# Tuning a minibinder against a DUF4265 protein

The target is a DUF4265 domain-containing protein from Actinomycetes, possibly just one domain of it. The binding site spans several strands, neighbouring loops and a short helical stretch, mixing aromatic and charged side chains.

Target sequence: MSEADSGTGANEQFVKVVFELQQDDDGWPPVGREGLWAVPVTADTVRLDNTPWFARNVASGDLFRVHRSEDGQLVADERLEWSGNCTIRIIPFADGALGGSRQRVLDLFAPLGVTGEGLQQFGMVALDVPPDADLAAVKRQLRDGARDGWWDYEEGCVGDAWLEAEPQDRDV

Starting minibinder, 67 residues: MKIVSKRFRELRQEVIKKAFGSKRRIKLSREELSALLNVLGMQLEDDEEEVEVEIGGETYEFEVERR

Backbone model:
């Protein structure tokens, strides 16, 4: 059994980094900031250790430049390096076969090497898809669930390999 | 995928309306409020019983539900 070992005896120093968010025409995201955990790399750079709920084109493991605000908070500036991880966000439907269960969503993706976390207050799941996952299989599962009325989803941060992956067995 | 994105946006708006609605004073368990604040880069202190948060351009007051 893994303790998630975020508290392993070799704990790294974790800092909270604020991402300032811009709303789109639909008023999303509904908040102006998001806090993500990160590990300092240099005096003004951090590596994210958290999958975003709202920030776009941001993924766990990304390297970011930061600055300290007047309040003493670390604030994200530009991304210096993409980790290769994809960020996928899912809203499971309450009237779908999974009954809106965020844990059941996580359970379905775990065998594919995908990790994630549920956010109860917004009824969402954020998935972290590593670059060595079978991206076609992940995309197929996403599309199948959406087709079957289990959930809706968005691609928060993806790269060329994801875009080029072709899911098999689309309409069997 | 564009179609999925459009529905996702509509669903997200419904989630906010359902979760917060027109109320400006909302009671949550300490665990629920802490989880919400952590998402926003905040932390609920042990002795805090209420916090103001801006959501969708509106200010909400969250109170810790008594247990």
């Amino acid at each position: 059994m893994s303790e998630a070992d975020s508290g392993t005896g070799a704990n790294e120093q974790f800092v909270k980094v604020v991402f300032e968010l811009q709303q789109d025409d639909d008023g999303w995201p509904p908040v102006g900031r998001e806090g993500l955990w990160a590990v300092p790399v240099t005096a003004d750079t951090v590596r994210l250790d958290n999958t975003p709920w709202f920030a776009r084109n941001v993924a766990s493991g990304d390297l970011f430049r930061v600055h300290r605000s007047e309040d003493g908070q670390l604030v994200a500036d530009e991304r210096l390096e993409w980790s290769g991880n994809c960020t996928i966000r899912i809203i499971p439907f309450a009237d779908g076969a999974l009954g809106g269960s965020r844990q059941r969503v996580l359970d379905l993706f775990a065998p594919l090497g995908v990790t994630g976390e549920g956010l109860q207050q917004f009824g969402m799941v954020a998935l972290d898809v590593p670059p060595d996952a079978d991206l076609a299989a992940v995309k197929r599962q996403l599309r199948d669930g959406a087709r079957d009325g289990w959930w809706d989803y968005e691609e928060g941060c993806v790269g060329d390999a994801w875009l080029e992956a072709e899911p098999q067995d689309r309409d069997v | 995928m564009k179609i999925v994105s459009k529905r996702f946006r509509e669903l997200r708006q419904e989630v906010i309306k359902k979760a917060f609605g027109s109320k400006r004073r909302i009671k949550l368990s300490r665990e629920e409020l802490s989880a919400l604040l952590n998402v926003l880069g905040m932390q609920l202190e042990d002795d805090e019983e209420e916090v103001e948060v801006e959501i969708g351009g509106e200010t909400y007051e969250f109170e810790v539900e008594r247990r």

Nothing here is measured in a lab: every structure and every outcome is a computed prediction. Each step mutates the baseline, the best binder so far, and mutated residues always belong to the binder.

1. Would you expect Met1→Gln, Val15→Asn and Asn38→Ser to help the binder engage? Met1 grazes target Glu155, Val15 in the first helix rests on target Phe122, and Asn38 in the second hydrogen-bonds through its backbone to target Lys16. Yes, they should help, and all three enter the baseline. On the target, Gln1 meets Leu163, Asn15 bonds to the Gly123 backbone, and Ser38 adds a second bond to Lys16. The extra hydrogen bonds may contribute, though no mutation can take sole credit.

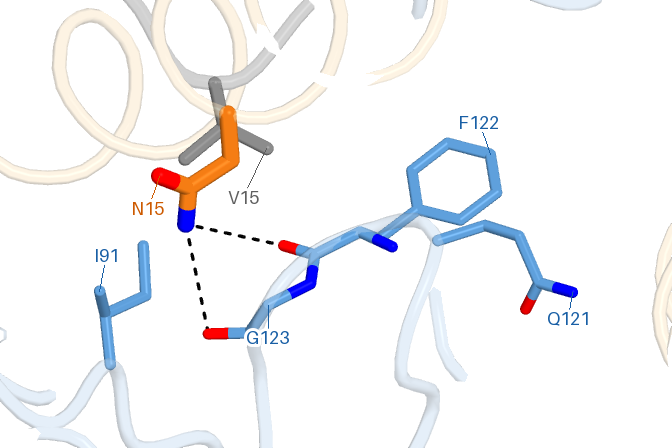
Val15→Asn near target Ile91, Phe122 and Gly123, with the old side chain gray, the new one orange and target residues blue. Here and below, any dashes link polar atoms that lie close in one sampled model; the discussion ignores those that don't recur across predictions.

2. Would Arg9→Val, Leu11→Trp and Ile55→Leu compromise the binder's hold? Arg9 pairs with target Asp24 and lies against Trp28, Leu11 touches target Phe93 and Asp152, and Ile55, on a strand, meets target Val31. Yes, the hold is predicted to weaken. No reliable pose emerges, so a lost salt bridge and crowding by tryptophan are only guesses.

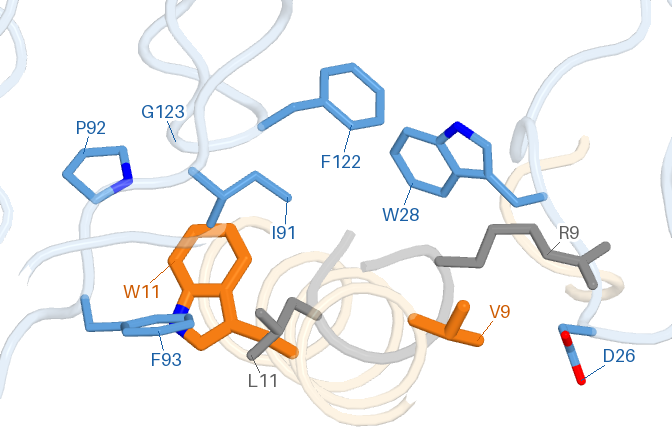
Leu11→Trp and Arg9→Val near target Asp26, Trp28, Ile91 and Phe93.

3. What verdict would you give Phe20→Asn, Val39→Leu and Ile55→Gln? Phe20 leans on target Gln121 and Ile55 on target Val31, while Val39 nestles against target Trp53 and Leu119 and shares a backbone hydrogen bond with Gly35. Very unfavourable: predicted binding falls sharply, and the pose is uncertain. Two greasy side chains turn polar and a third grows, any of which could disturb the fit.

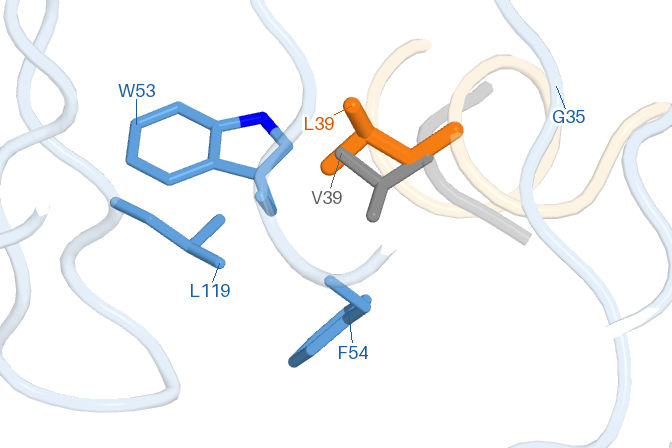
Val39→Leu beside target Gly35, Trp53, Phe54 and Leu119.

4. Do Arg7→Gln, Phe20→Gln and Leu28→Arg make a stronger binder or a weaker one? Arg7 brushes target Phe93 and Asp152, while Phe20 and, faintly, Leu28 touch target Gln121. A weaker one, by prediction, with no dependable pose. Replacing two hydrophobic residues might unsettle the binder's own packing.

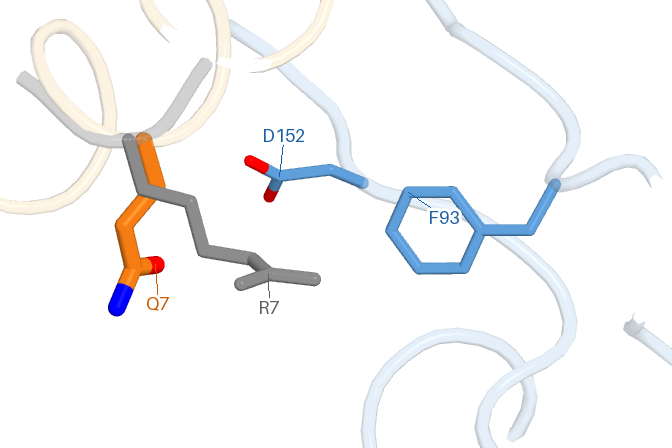
Arg7→Gln near target Phe93 and Asp152.

5. Where do Gln1→Lys, Leu11→Ile and Leu36→Asp land relative to the baseline? Their original target partners are Leu163 for Gln1, Phe93 and Asp152 for Leu11, and Gln121 for Leu36. Below it in predicted binding. Lys1 only skims the target, Ile11 meets target Ile91 and Phe93, and Asp36 hydrogen-bonds to target Gln121. That bond may not repay the cost of putting a charge beside a greasy patch, though any of the three could be responsible.

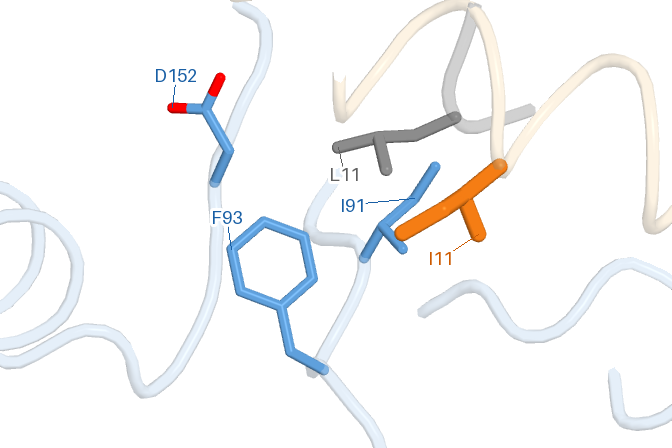
Leu11→Ile among target Ile91, Phe93 and Asp152.

6. Would you expect Lys2→Met to help? Lys2, in the opening loop, just reaches target Glu155. No, predicted engagement seems unaffected, and the baseline stands. Methionine lies more closely against Glu155, perhaps making up for the lost charge attraction.

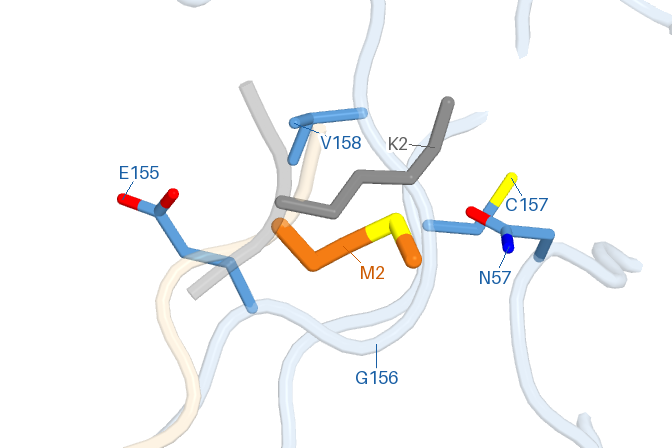
Lys2→Met near target Glu155, Cys157 and Val158.

7. Would Leu40→Asp loosen the binder's grip? Leu40, in the second helix, sits against target Val31. Yes, the predicted loss is severe, leaving no trustworthy pose. The likely trouble is a charge that resists burial where leucine offers a hydrophobic contact.

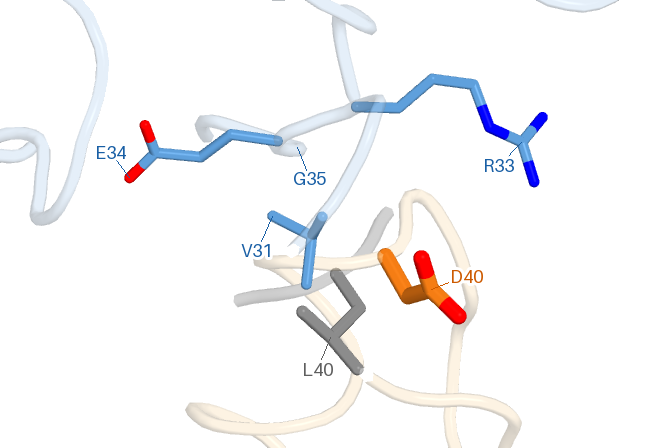
Leu40→Asp beside target Val31, Arg33 and Glu34.

8. What is your verdict on Arg7→Val? Arg7 makes only glancing contact with target Phe93 and Asp152. Unfavourable: computed binding goes down. Val7 still grazes Asp152, while binder Arg12 loses its contacts with target Trp53 and Phe54. Valine suits helices poorly and cannot attract aspartate, and either could matter.

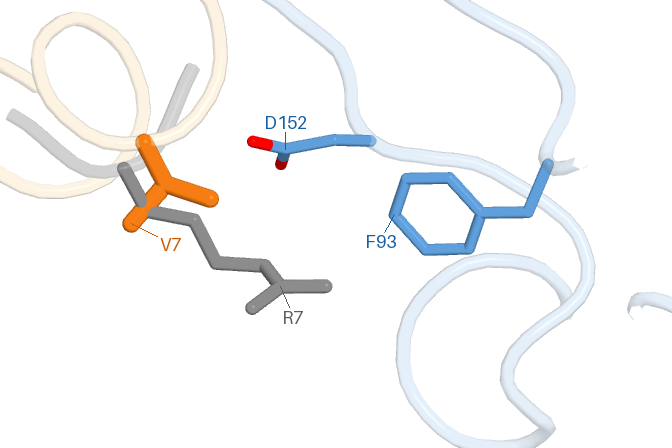
Arg7→Val next to target Phe93 and Asp152.

9. Is the Leu40→Tyr variant a stronger binder or a weaker one? Again the starting contact is leucine against target Val31. A much weaker one is predicted, and its placement is unclear. Taken with the aspartate result, this suggests a snug, nonpolar spot that accepts neither charge nor a bulky, polar-tipped ring.

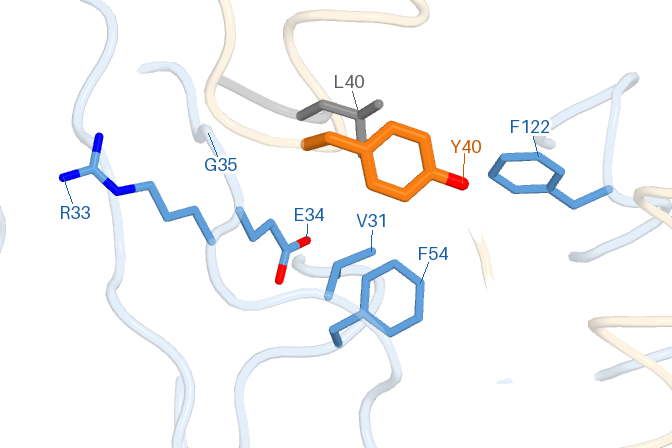
Leu40→Tyr near target Val31, Arg33, Phe54 and Phe122.

10. Where does Gln43→Leu land? Gln43 sits in a loop and has no lasting contact with the target. Below the baseline in modelled binding. Leucine finds no partner either, but the pose shifts, and binder Arg9 loses target Asp24 and Trp28. Local contacts do not explain this result.

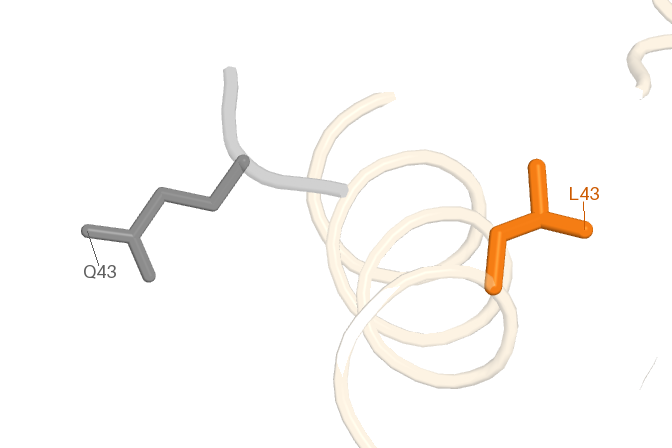
Gln43→Leu, with the old binder laid onto the new pose and no target residue close enough to draw.

11. Would you expect Phe20→Gln alone to improve engagement? Phe20 rests on target Gln121. No, it should hinder engagement, and the model settles on no clear pose. Every variant with a polar residue here fares worse, hinting that the ring supports the interface or the binder's fold.

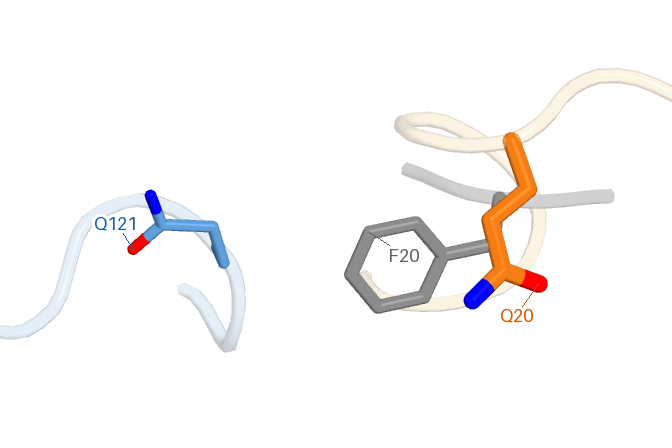
Phe20→Gln beside target Gln121.

12. Would Val4→Ile, Leu36→Glu and Leu40→Asp compromise the hold? Val4 brushes target Glu154, and the two leucines contact target Gln121 and Val31 respectively. Yes, predicted binding drops steeply, with no credible pose. Asp40 alone causes a large loss, so this says little about the other two.

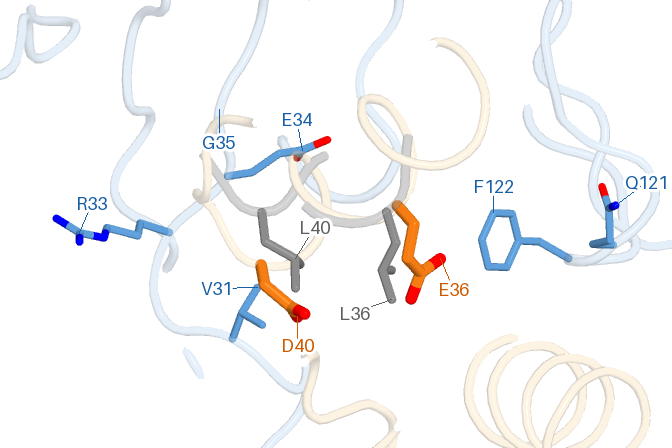
Leu40→Asp and Leu36→Glu near target Val31, Arg33, Gln121 and Phe122.

13. How would you judge Leu11→Trp, Asn15→Gly and Ser38→Asn? Leu11 touches target Phe93 and Asp152, Asn15 bonds to the target's Gly123 backbone, and Ser38 bonds twice to target Lys16. Unfavourable: expected binding declines. Trp11 moves to target Ile91, Gly15 has no stable contact, and Asn38 keeps only the backbone bond. Tryptophan's bulk or glycine's flexibility within a helix could be to blame.

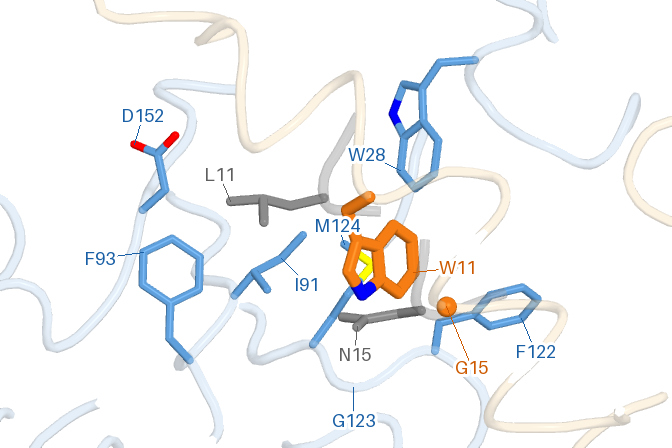
Leu11→Trp and Asn15→Gly near target Ile91, Phe93 and Gly123.

14. Do Arg12→Lys, Asn15→Gln and Ser38→Gly strengthen the binder or weaken it? On the target, Arg12 touches Trp28, Phe54, Ile91 and Met124, bonds to the Trp53 backbone, and pairs with Glu154 close to the like-charged Arg89. Asn15 and Ser38 bond to target Gly123 and Lys16. Neither: predicted binding is equivalent, so the baseline stays. Lys12 keeps the salt bridge and much of the packing, Gln15 rests on target Ile91, and Gly38 retains the backbone bond. The side-chain hydrogen bonds lost at 15 and 38 appear dispensable in this combination.

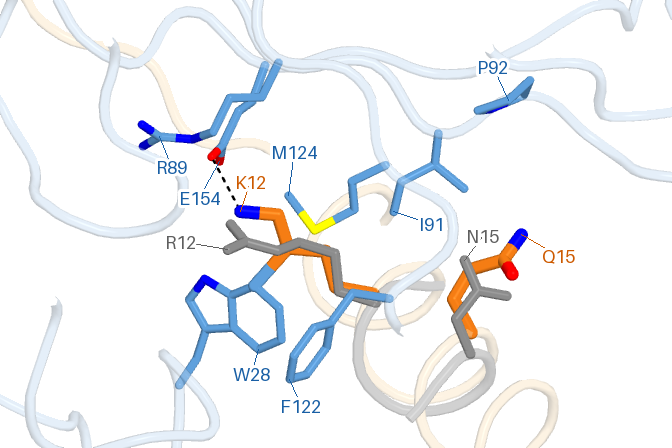
Arg12→Lys and Asn15→Gln among target Trp28, Arg89, Ile91, Met124 and Glu154.

15. Where does Ile16→Lys fall relative to the baseline? Ile16, in the first helix, fits against target Trp28, Pro30 and Phe122. Below it, says the prediction, and no firm pose results. Those three rings probably make poor company for a buried charge.

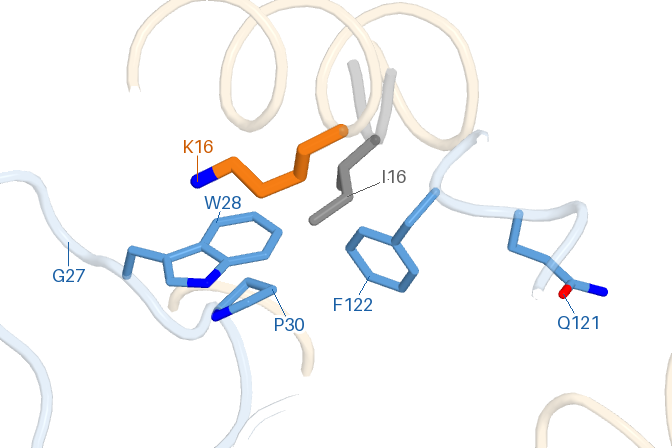
Ile16→Lys near target Trp28, Pro30 and Phe122.

16. Would you expect Arg12→Phe to help? Arg12 lies among target Trp28, Phe54, Ile91 and Met124, with its bond to the Trp53 backbone, its salt bridge to Glu154 and Arg89 nearby. Yes, the predicted gain is large, and this becomes the baseline. Phe12 gives up the polar interactions and settles among target Trp28, Pro30, Phe54, Phe122 and Met124. This largely hydrophobic pocket seems to prefer a neutral ring to arginine or lysine, which also face repulsion from Arg89.

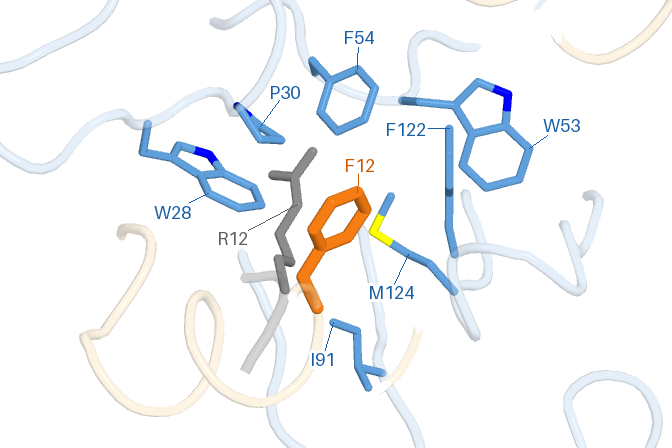
Arg12→Phe among target Trp28, Pro30, Phe54, Phe122 and Met124.

17. Would Gly56→Ala weaken the hold? Gly56, in a loop, shares a backbone hydrogen bond with target Pro30. Unlikely: the predicted hold stays about the same, and glycine is kept. Alanine preserves the bond, so a methyl group apparently fits without adding much.

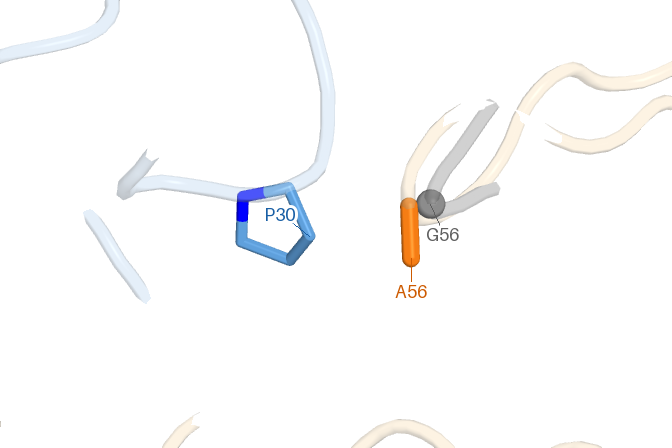
Gly56→Ala beside target Pro30.

The best design is the one from step 16, carrying Met1→Gln, Arg12→Phe, Val15→Asn and Asn38→Ser. It is predicted to bind far better than the start, with a confidently modelled interface.

Final sequence: QKIVSKRFRELFQENIKKAFGSKRRIKLSREELSALLSVLGMQLEDDEEEVEVEIGGETYEFEVERR

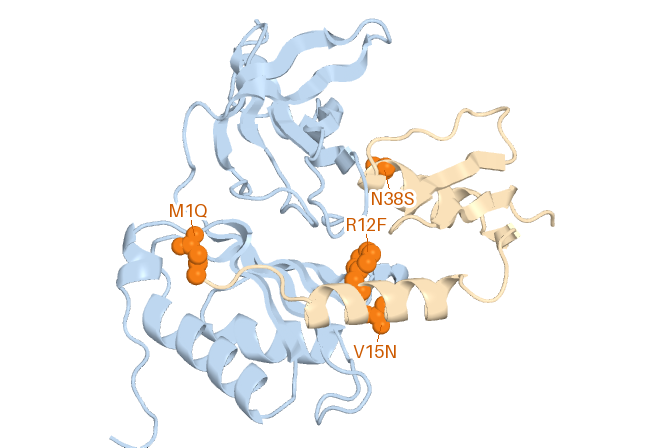
The final complex, with the target pale blue, the binder pale orange and side chains that differ from the start as orange spheres.

So what does this target want? The predictions favor a hydrophobic face on the binder's first helix, above all phenylalanine at 12, filling the pocket around target Trp28, Phe54 and Phe122. They also favor keeping Ile16 and Phe20. Binder Phe8 and Leu11 extend that face toward target Ile91, though Phe8 is untested and Leu11 changes only alongside other residues.

On the second helix, the predictions favor leucine at 40 against target Val31. Binder Val39 and Gly56 anchor the design through backbone bonds to target Gly35 and Pro30. Polar contacts line the rim: binder Arg9 with target Asp26, Ser38 with target Lys16, and the opening loop with target Asp152 and Glu155. Binder positions 2 and 56 tolerate some change.

The mutations to avoid, by these predictions, are charge at binder positions 16 and 40, a bulky ring at 40 and a polar side chain at 20. Even Arg7 and Gln43, with little or no target contact in the designs where they are mutated, look better left in place.